# Side-chain recognition between a minibinder and a Clostridioides DUF6877 protein

The target, a DUF6877 domain-containing protein from Clostridioides: MKNTGNKVEINNIRELNDALNKYDIPFGILSDVDRRICDWMATGGNEDDAYIKQQYRYVENFINRFCD

The starting binder, an 80-residue helical miniprotein: SESEKEEALEYARRNLSALIKRTKDPEFKKEAEEILEKIEKLAEKAEDDVEGFPREVIKELLKILLKYAEVIKKEEEEQQ

Predicted structure:
Amino acid sequence: MKNTGNKVEINNIRELNDALNKYDIPFGILSDVDRRICDWMATGGNEDDAYIKQQYRYVENFINRFCD
Amino acid sequence: SESEKEEALEYARRNLSALIKRTKDPEFKKEAEEILEKIEKLAEKAEDDVEGFPREVIKELLKILLKYAEVIKKEEEEQQ
């Protein structure tokens, strides 16, 4: 029912944090995504980079596919 | 487990230190140090909580990461 169409969108760090508080995301995914974003920004990257947006898509796709 | 709790603490210390190095904003440094202190206090309460404490660490790091992104954008705009 809720896995048709795009029900959850994540486009910035605030929305990512909101999703992580609302949905039961496996710790491995949560940890990997947090590490990737943190390391990227600590080396001088920014939140508009494609790599960061891939992390948003990763979490978004998991939620929409596996969370009711 | 105690091993996962210690790994989460080490992760938090490493990430906050790296972010502080990337900016010289004294307010950001103060907030980052306060968040680390909060995380360490939570660790004292989370002796048997396998996923609860590491999950709280990640939530706190995401909050400070959001503030970091705002600080860096402001610094870049002021420097062109």

The site lay mainly on the target's helices. It offered nonpolar side chains (Ile13, Phe27, Leu30, Ile37, Cys38, Met41, Ala42) among polar and charged ones (Arg14, Asn17, Asp34, Arg35, Asp39), with a loop from Gly44 to Glu47 alongside. All structures and binding effects described here were computed by a model, and none was measured.

Each mutant was made from the best design so far, called the template, and compared with it. Changes always refer to the binder. The first template was the starting design, which the model could not place on the target with confidence.

## Binder helices 1 and 3

R22M/K73H lowered the predicted affinity. It replaced two long, positively charged side chains, one in helix 1 and one in helix 3, with largely uncharged ones. Neither template nor mutant had a reliable binding mode, so no particular contact could be blamed.

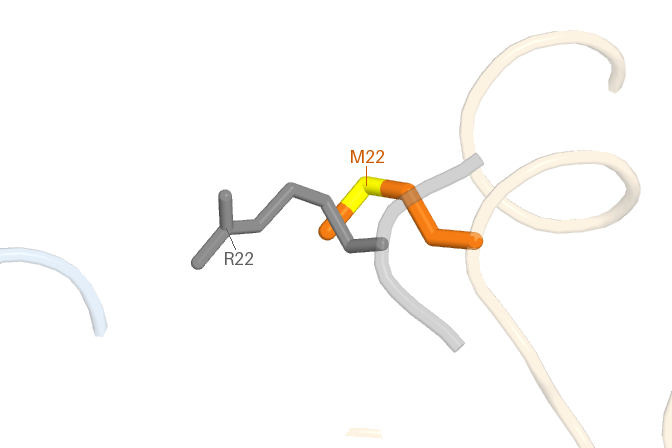
R22M, with the old binder laid onto the new pose and the old side chain gray and the new one orange; target residues, blue in these close-ups, are too distant to appear here. Each close-up shows one of several predicted models, with close polar atoms joined by dashes; the text counts only contacts that most of the models share.

Y11F/L19N/L65F was less likely to bind, by the model. It removed a hydroxyl at position 11, put a polar amide in place of leucine at 19 and added an aromatic ring at 65. The placement remained uncertain, and the three effects could not be separated.

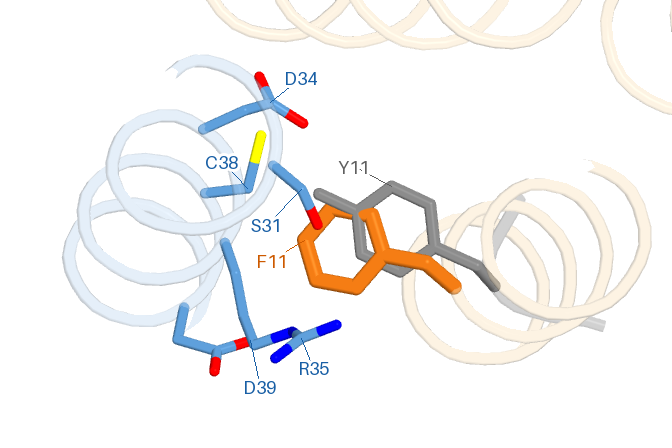
Y11F beside the target's Ser31, Asp34, Arg35, Cys38 and Asp39.

With R22W alone, the predicted effect was negative. The indole offered a broad nonpolar face but lacked arginine's charge and most of its hydrogen-bond donors, and no definite interface emerged.

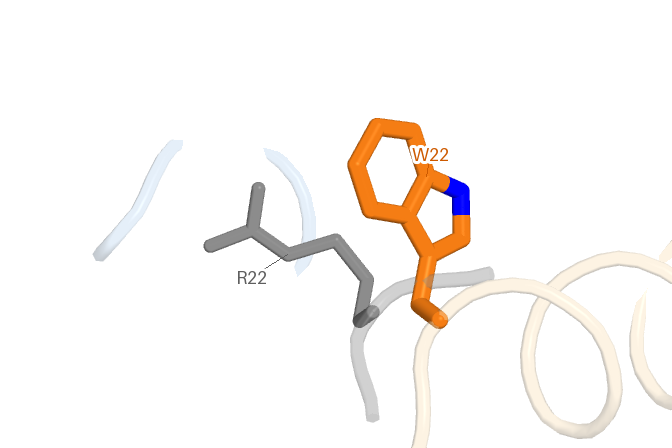
R22W, with the old binder laid onto the new pose and no target residue near enough to draw.

R22L/K73L was predicted to bind more weakly. Again two basic residues were lost, this time to leucines, and the binder's position stayed unresolved. Three different nonpolar replacements for its Arg22 had now brought no benefit, although only tryptophan had been tested alone.

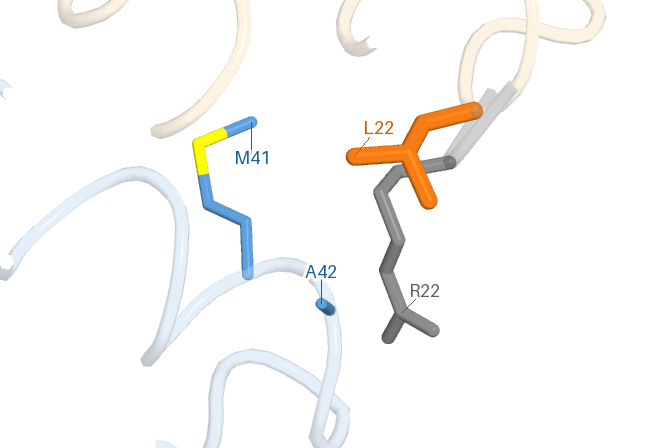
R22L near the target's Met41 and Ala42, with the old binder laid onto the new pose.

Predicted affinity decreased with L66Y, which put a bulky phenol on helix 3. With no trustworthy pose before or after, the structures offered no explanation.

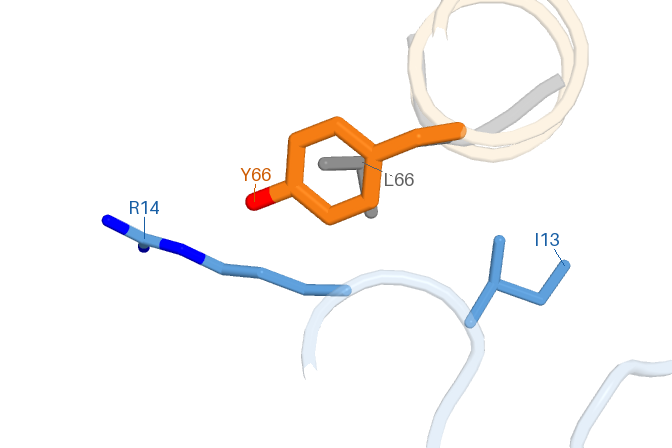
L66Y near the target's Ile13 and Arg14.

Y11A/L65R also had lower predicted affinity. It stripped a ring from helix 1 and placed a charge at a formerly hydrophobic position in helix 3. Either could have been costly, but the docking was too uncertain to tell.

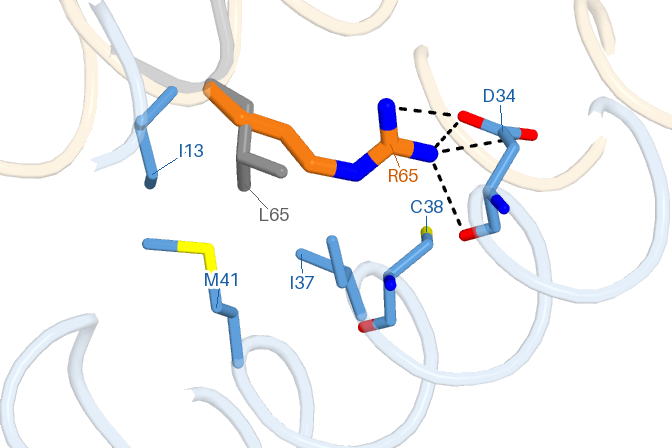
L65R among the target's Ile13, Asp34, Ile37, Cys38 and Met41.

L19F increased the predicted affinity and became the template. Where the leucine design had lacked a convincing pose, the binder's new Phe19 lay against the target's Cys38, Met41 and Ala42. Sulfur-containing side chains pair well with aromatic rings, and the larger, flatter residue probably covered this patch well enough to favor one orientation.

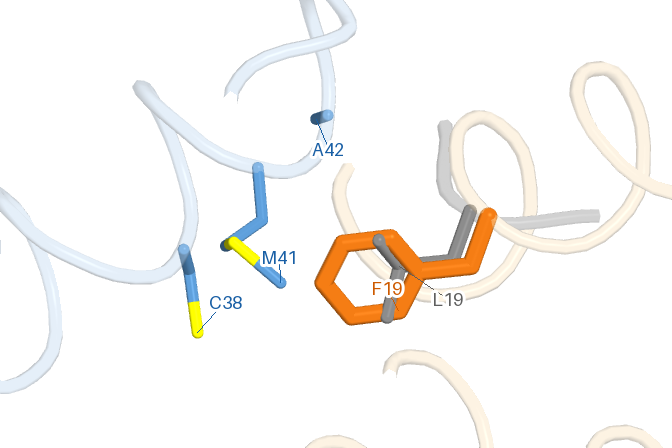
L19F with the target's Cys38, Met41 and Ala42.

## The C-terminal half of helix 3

L66E was predicted to bind much more tightly. The binder's Leu66 had rested on the target's Ile13 and Arg14, and glutamate kept both contacts while adding a hydrogen bond to the target's Asn17. Its methylenes could apparently do the packing while its carboxylate satisfied a polar neighbor. The positive charge of the target's Arg14 may also have suited it, though no salt bridge was seen. The change was carried forward.

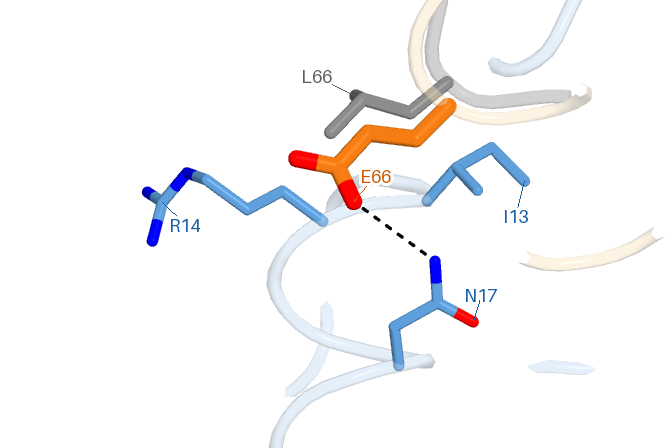
L66E with the target's Ile13, Arg14 and Asn17.

For E40K/L65V, the predicted effect was positive, and both changes entered the template. Position 40, in helix 2, had no lasting contact with the target as either residue. At 65, leucine had touched the target's Ile37 and Met41, whereas the shorter valine touched Ile13 and Met41. Elsewhere, the binder's Tyr11 lost a hydrogen bond to the backbone of the target's Asp34, and the binder's Arg14 was no longer close to the like charge of the target's Arg35. A small reseating that eased this repulsion was plausible, but neither change was tested alone.

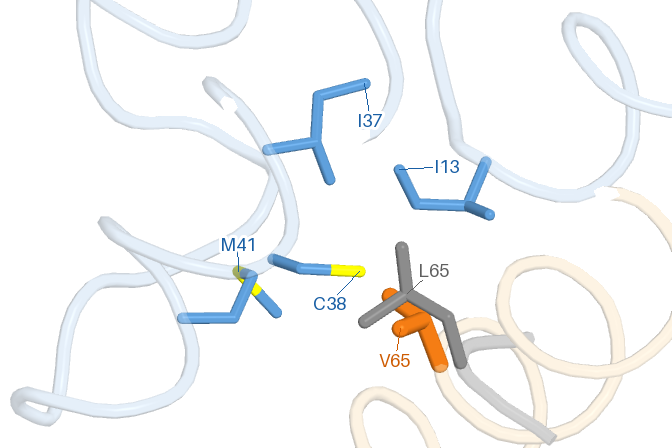
L65V among the target's Ile13, Ile37, Cys38 and Met41.

Y68D/A69N caused a large drop in predicted affinity. The binder's Tyr68 had packed against the target's Met41, and aspartate gave up that contact, while Asn69 touched the target's Glu47 as alanine had. New hydrogen bonds from the binder's Tyr11 and Arg22 to the target backbone did not compensate. Trading nonpolar cover on the methionine for a carboxylate was a likely cause, though the asparagine may have contributed.

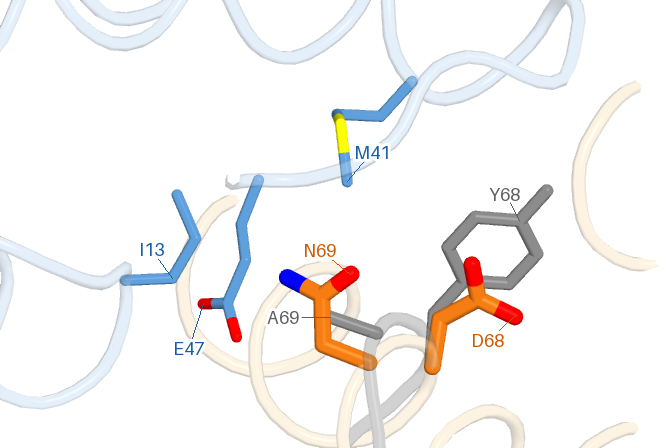
A69N and Y68D near the target's Ile13, Met41 and Glu47.

I72K left the predicted affinity essentially unchanged and was not adopted at this point. Neither side chain engaged the target consistently, which fitted the indifference to charge. An added contact between the binder's Leu62 and the target's Asp34 made no evident difference.

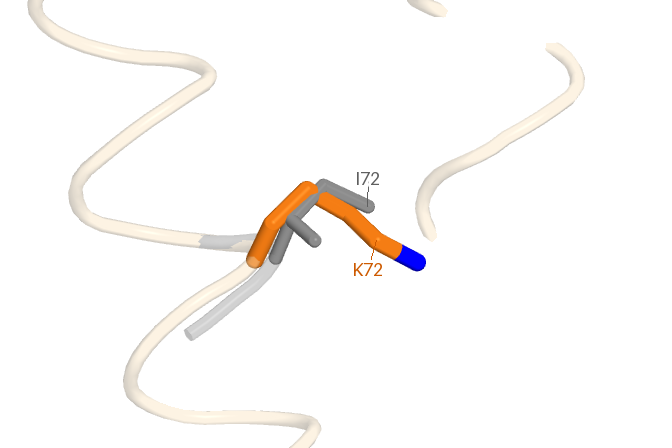
I72K, with no target residue close enough to be drawn.

## Helix 1 and the N-terminal half of helix 3

R22K/I58L was less likely to bind, by the model, and was set aside. Lysine kept the arginine's contacts with the target's Thr43 and Gly44 and added Ala42. Leucine met the same target residues as isoleucine (Phe27, Leu30, Ser31 and Asp34), and the binder's Leu62 gained contacts with the target's Asp34 and Ile37. The contacts thus did not account for the decline from these two conservative changes.

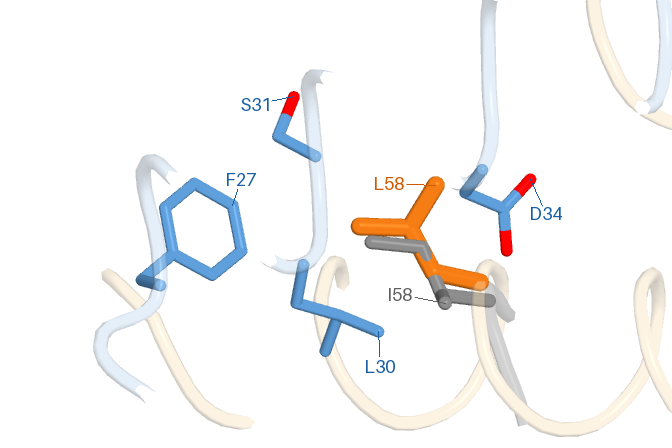
I58L against the target's Phe27, Leu30, Ser31 and Asp34.

The predicted effect of Y11N was neutral, so tyrosine stayed. The binder's Tyr11 had hydrogen-bonded to the target's Asp34 and packed on Asp34 and Arg35. Asparagine kept the Arg35 contact and bonded to the target's Asp39 instead, as did the binder's Asn15. The ring therefore seemed dispensable when another donor could reach one of the aspartates.

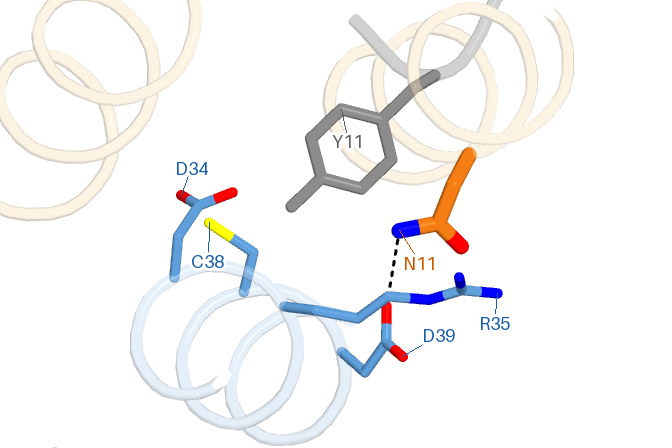
Y11N beside the target's Asp34, Arg35, Cys38 and Asp39.

N15V/K59Y gave a higher predicted affinity and was kept. The binder's Asn15 had only grazed the target's Cys38, Asp39 and Ala42, whereas valine packed on Cys38. Likewise, its Lys59 had scarcely reached the target's Asn21, whereas tyrosine lay on Leu30. The binder's Tyr11 switched its hydrogen bond from the target's Asp34 to Asp39, and the binder's Glu51 and Pro54 lost touch with the target's Phe27. Replacing two marginal polar contacts with nonpolar packing may have helped, but the share of each was unknown.

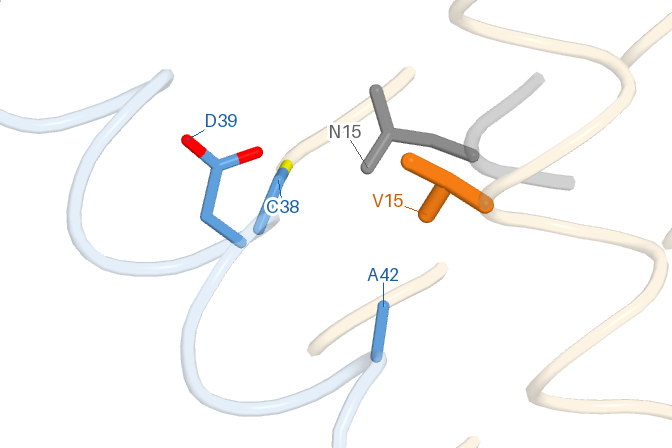
N15V near the target's Cys38, Asp39 and Ala42.

Predicted affinity rose with P54L/Y68L/I72K, which became the template. Leu54 reached the target's Phe27, which proline had not steadily touched, and leucine also generally suits a helix better. Leu68 preserved the tyrosine's contact with the target's Met41, while Lys72 stayed clear of the interface. The binder's Arg22 exchanged a hydrogen bond to the backbone of the target's Ala42 for bonds to the backbones of Met41 and Gly44. Since I72K alone had been neutral earlier, one or both leucines were the likelier source of the gain.

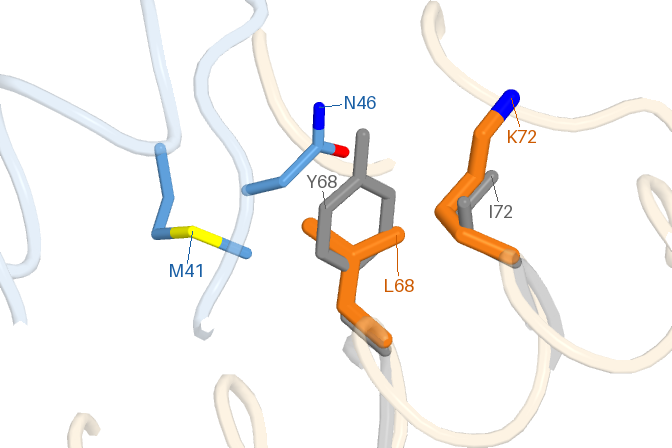
Y68L and I72K, with the target's Met41 and Asn46.

## Around the target's Asp34, Asp39 and Phe27

Y11F/V15I/L68I was predicted to bind far more weakly, and the model could no longer settle on a pose. In the template, the binder's Tyr11 had hydrogen-bonded to the target's Asp39 and to the backbone of Arg35, which phenylalanine's side chain could not do. The binder's Val15 had by then only brushed the target, and its Leu68 had packed on Met41. Loss of the hydroxyl was a natural suspect, although either isoleucine might also have fitted poorly.

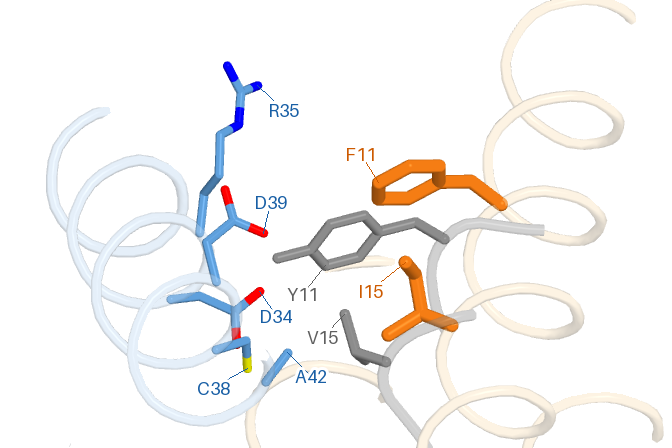
Y11F and V15I near the target's Asp34, Arg35, Cys38, Asp39 and Ala42, with the mutant laid onto the earlier design's pose.

I58D made no appreciable difference to predicted affinity and was not retained. Aspartate kept the isoleucine's contacts with the target's Leu30 and Asp34, lost those with Phe27 and Ser31, and brought a negative charge close to Asp34. A penalty would have been chemically reasonable. New packing by the binder's Arg55 on the target's Leu30, and by its Leu62 on Asp34, may have offset one.

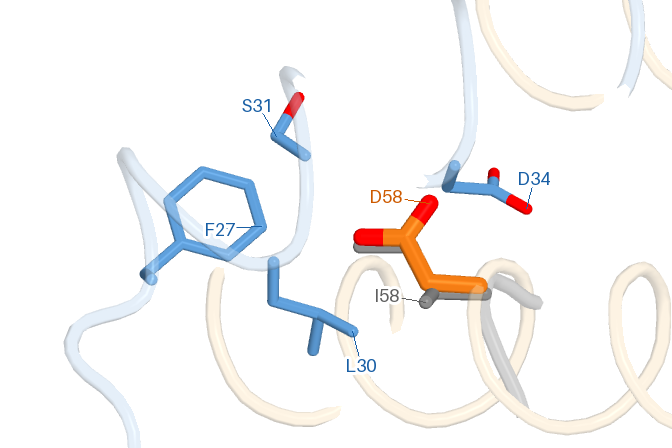
I58D beside the target's Phe27, Leu30, Ser31 and Asp34.

With Y11F/E51D, predicted affinity fell sharply and the binding mode again became uncertain. The mutant lacked the hydroxyl of the binder's Tyr11 and shortened its Glu51, which had rested on the target's Phe27. Two severe losses sharing Y11F, together with the tolerance of asparagine, suggested a need for hydrogen bonding at position 11. Phenylalanine was never tested alone, however, so this remained an inference.

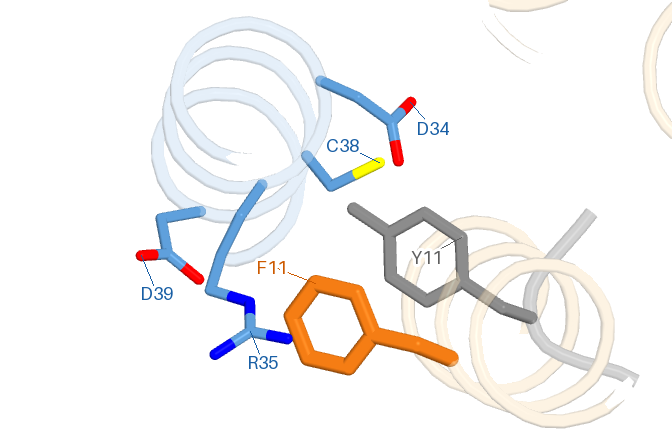
Y11F beside the target's Asp34, Arg35, Cys38 and Asp39.

## The assembled interface

The best design combined N15V/L19F/E40K/P54L/K59Y/L65V/L66E/Y68L/I72K. It had a confidently modelled interface and a far higher predicted affinity than the starting design.

Its sequence was: SESEKEEALEYARRVLSAFIKRTKDPEFKKEAEEILEKIKKLAEKAEDDVEGFLREVIYELLKIVEKLAEVKKKEEEEQQ

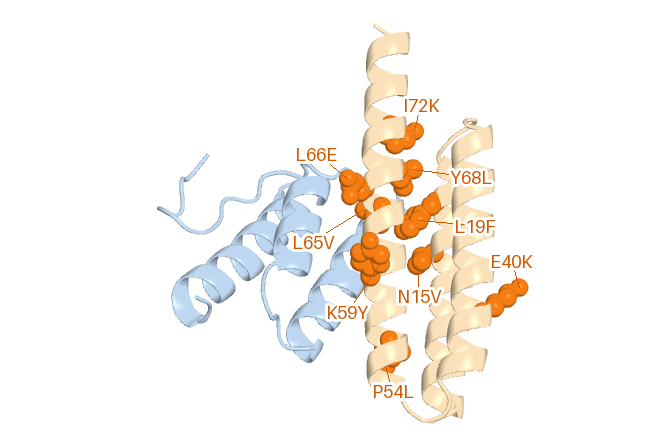
The final complex, with the target pale blue, the binder pale orange and side chains that differ from the start as orange spheres.

The predictions favored nonpolar cover over the target's Cys38, Met41 and Ala42. The binder supplied it with an aromatic ring at 19, supported by Ala18, Leu61, Val65 and Leu68. A second patch, around the target's Phe27, met the binder's Glu51, Leu54, Arg55 and Ile58, although position 58 tolerated aspartate.

Around these patches, the predictions favored polar partners. Chief among them were glutamate at binder position 66, which packed on the target's Ile13 and Arg14 while bonding to Asn17, and a hydrogen-bond donor at 11 facing the target's Asp39. The binder's Arg22 bonded to the target's Asn46 and the nearby backbone, and its Arg14 and Lys73 formed salt bridges with the target's Asp39 and Glu47, respectively.

The model disfavored tryptophan at binder position 22 and tyrosine at 66, both tested before a pose was established. On the evidence of combined changes, it also argued against other replacements of the binder's Arg22 or Lys73, phenylalanine at 11, and a carboxylate at 68, where the target's Met41 appeared to need a nonpolar neighbor.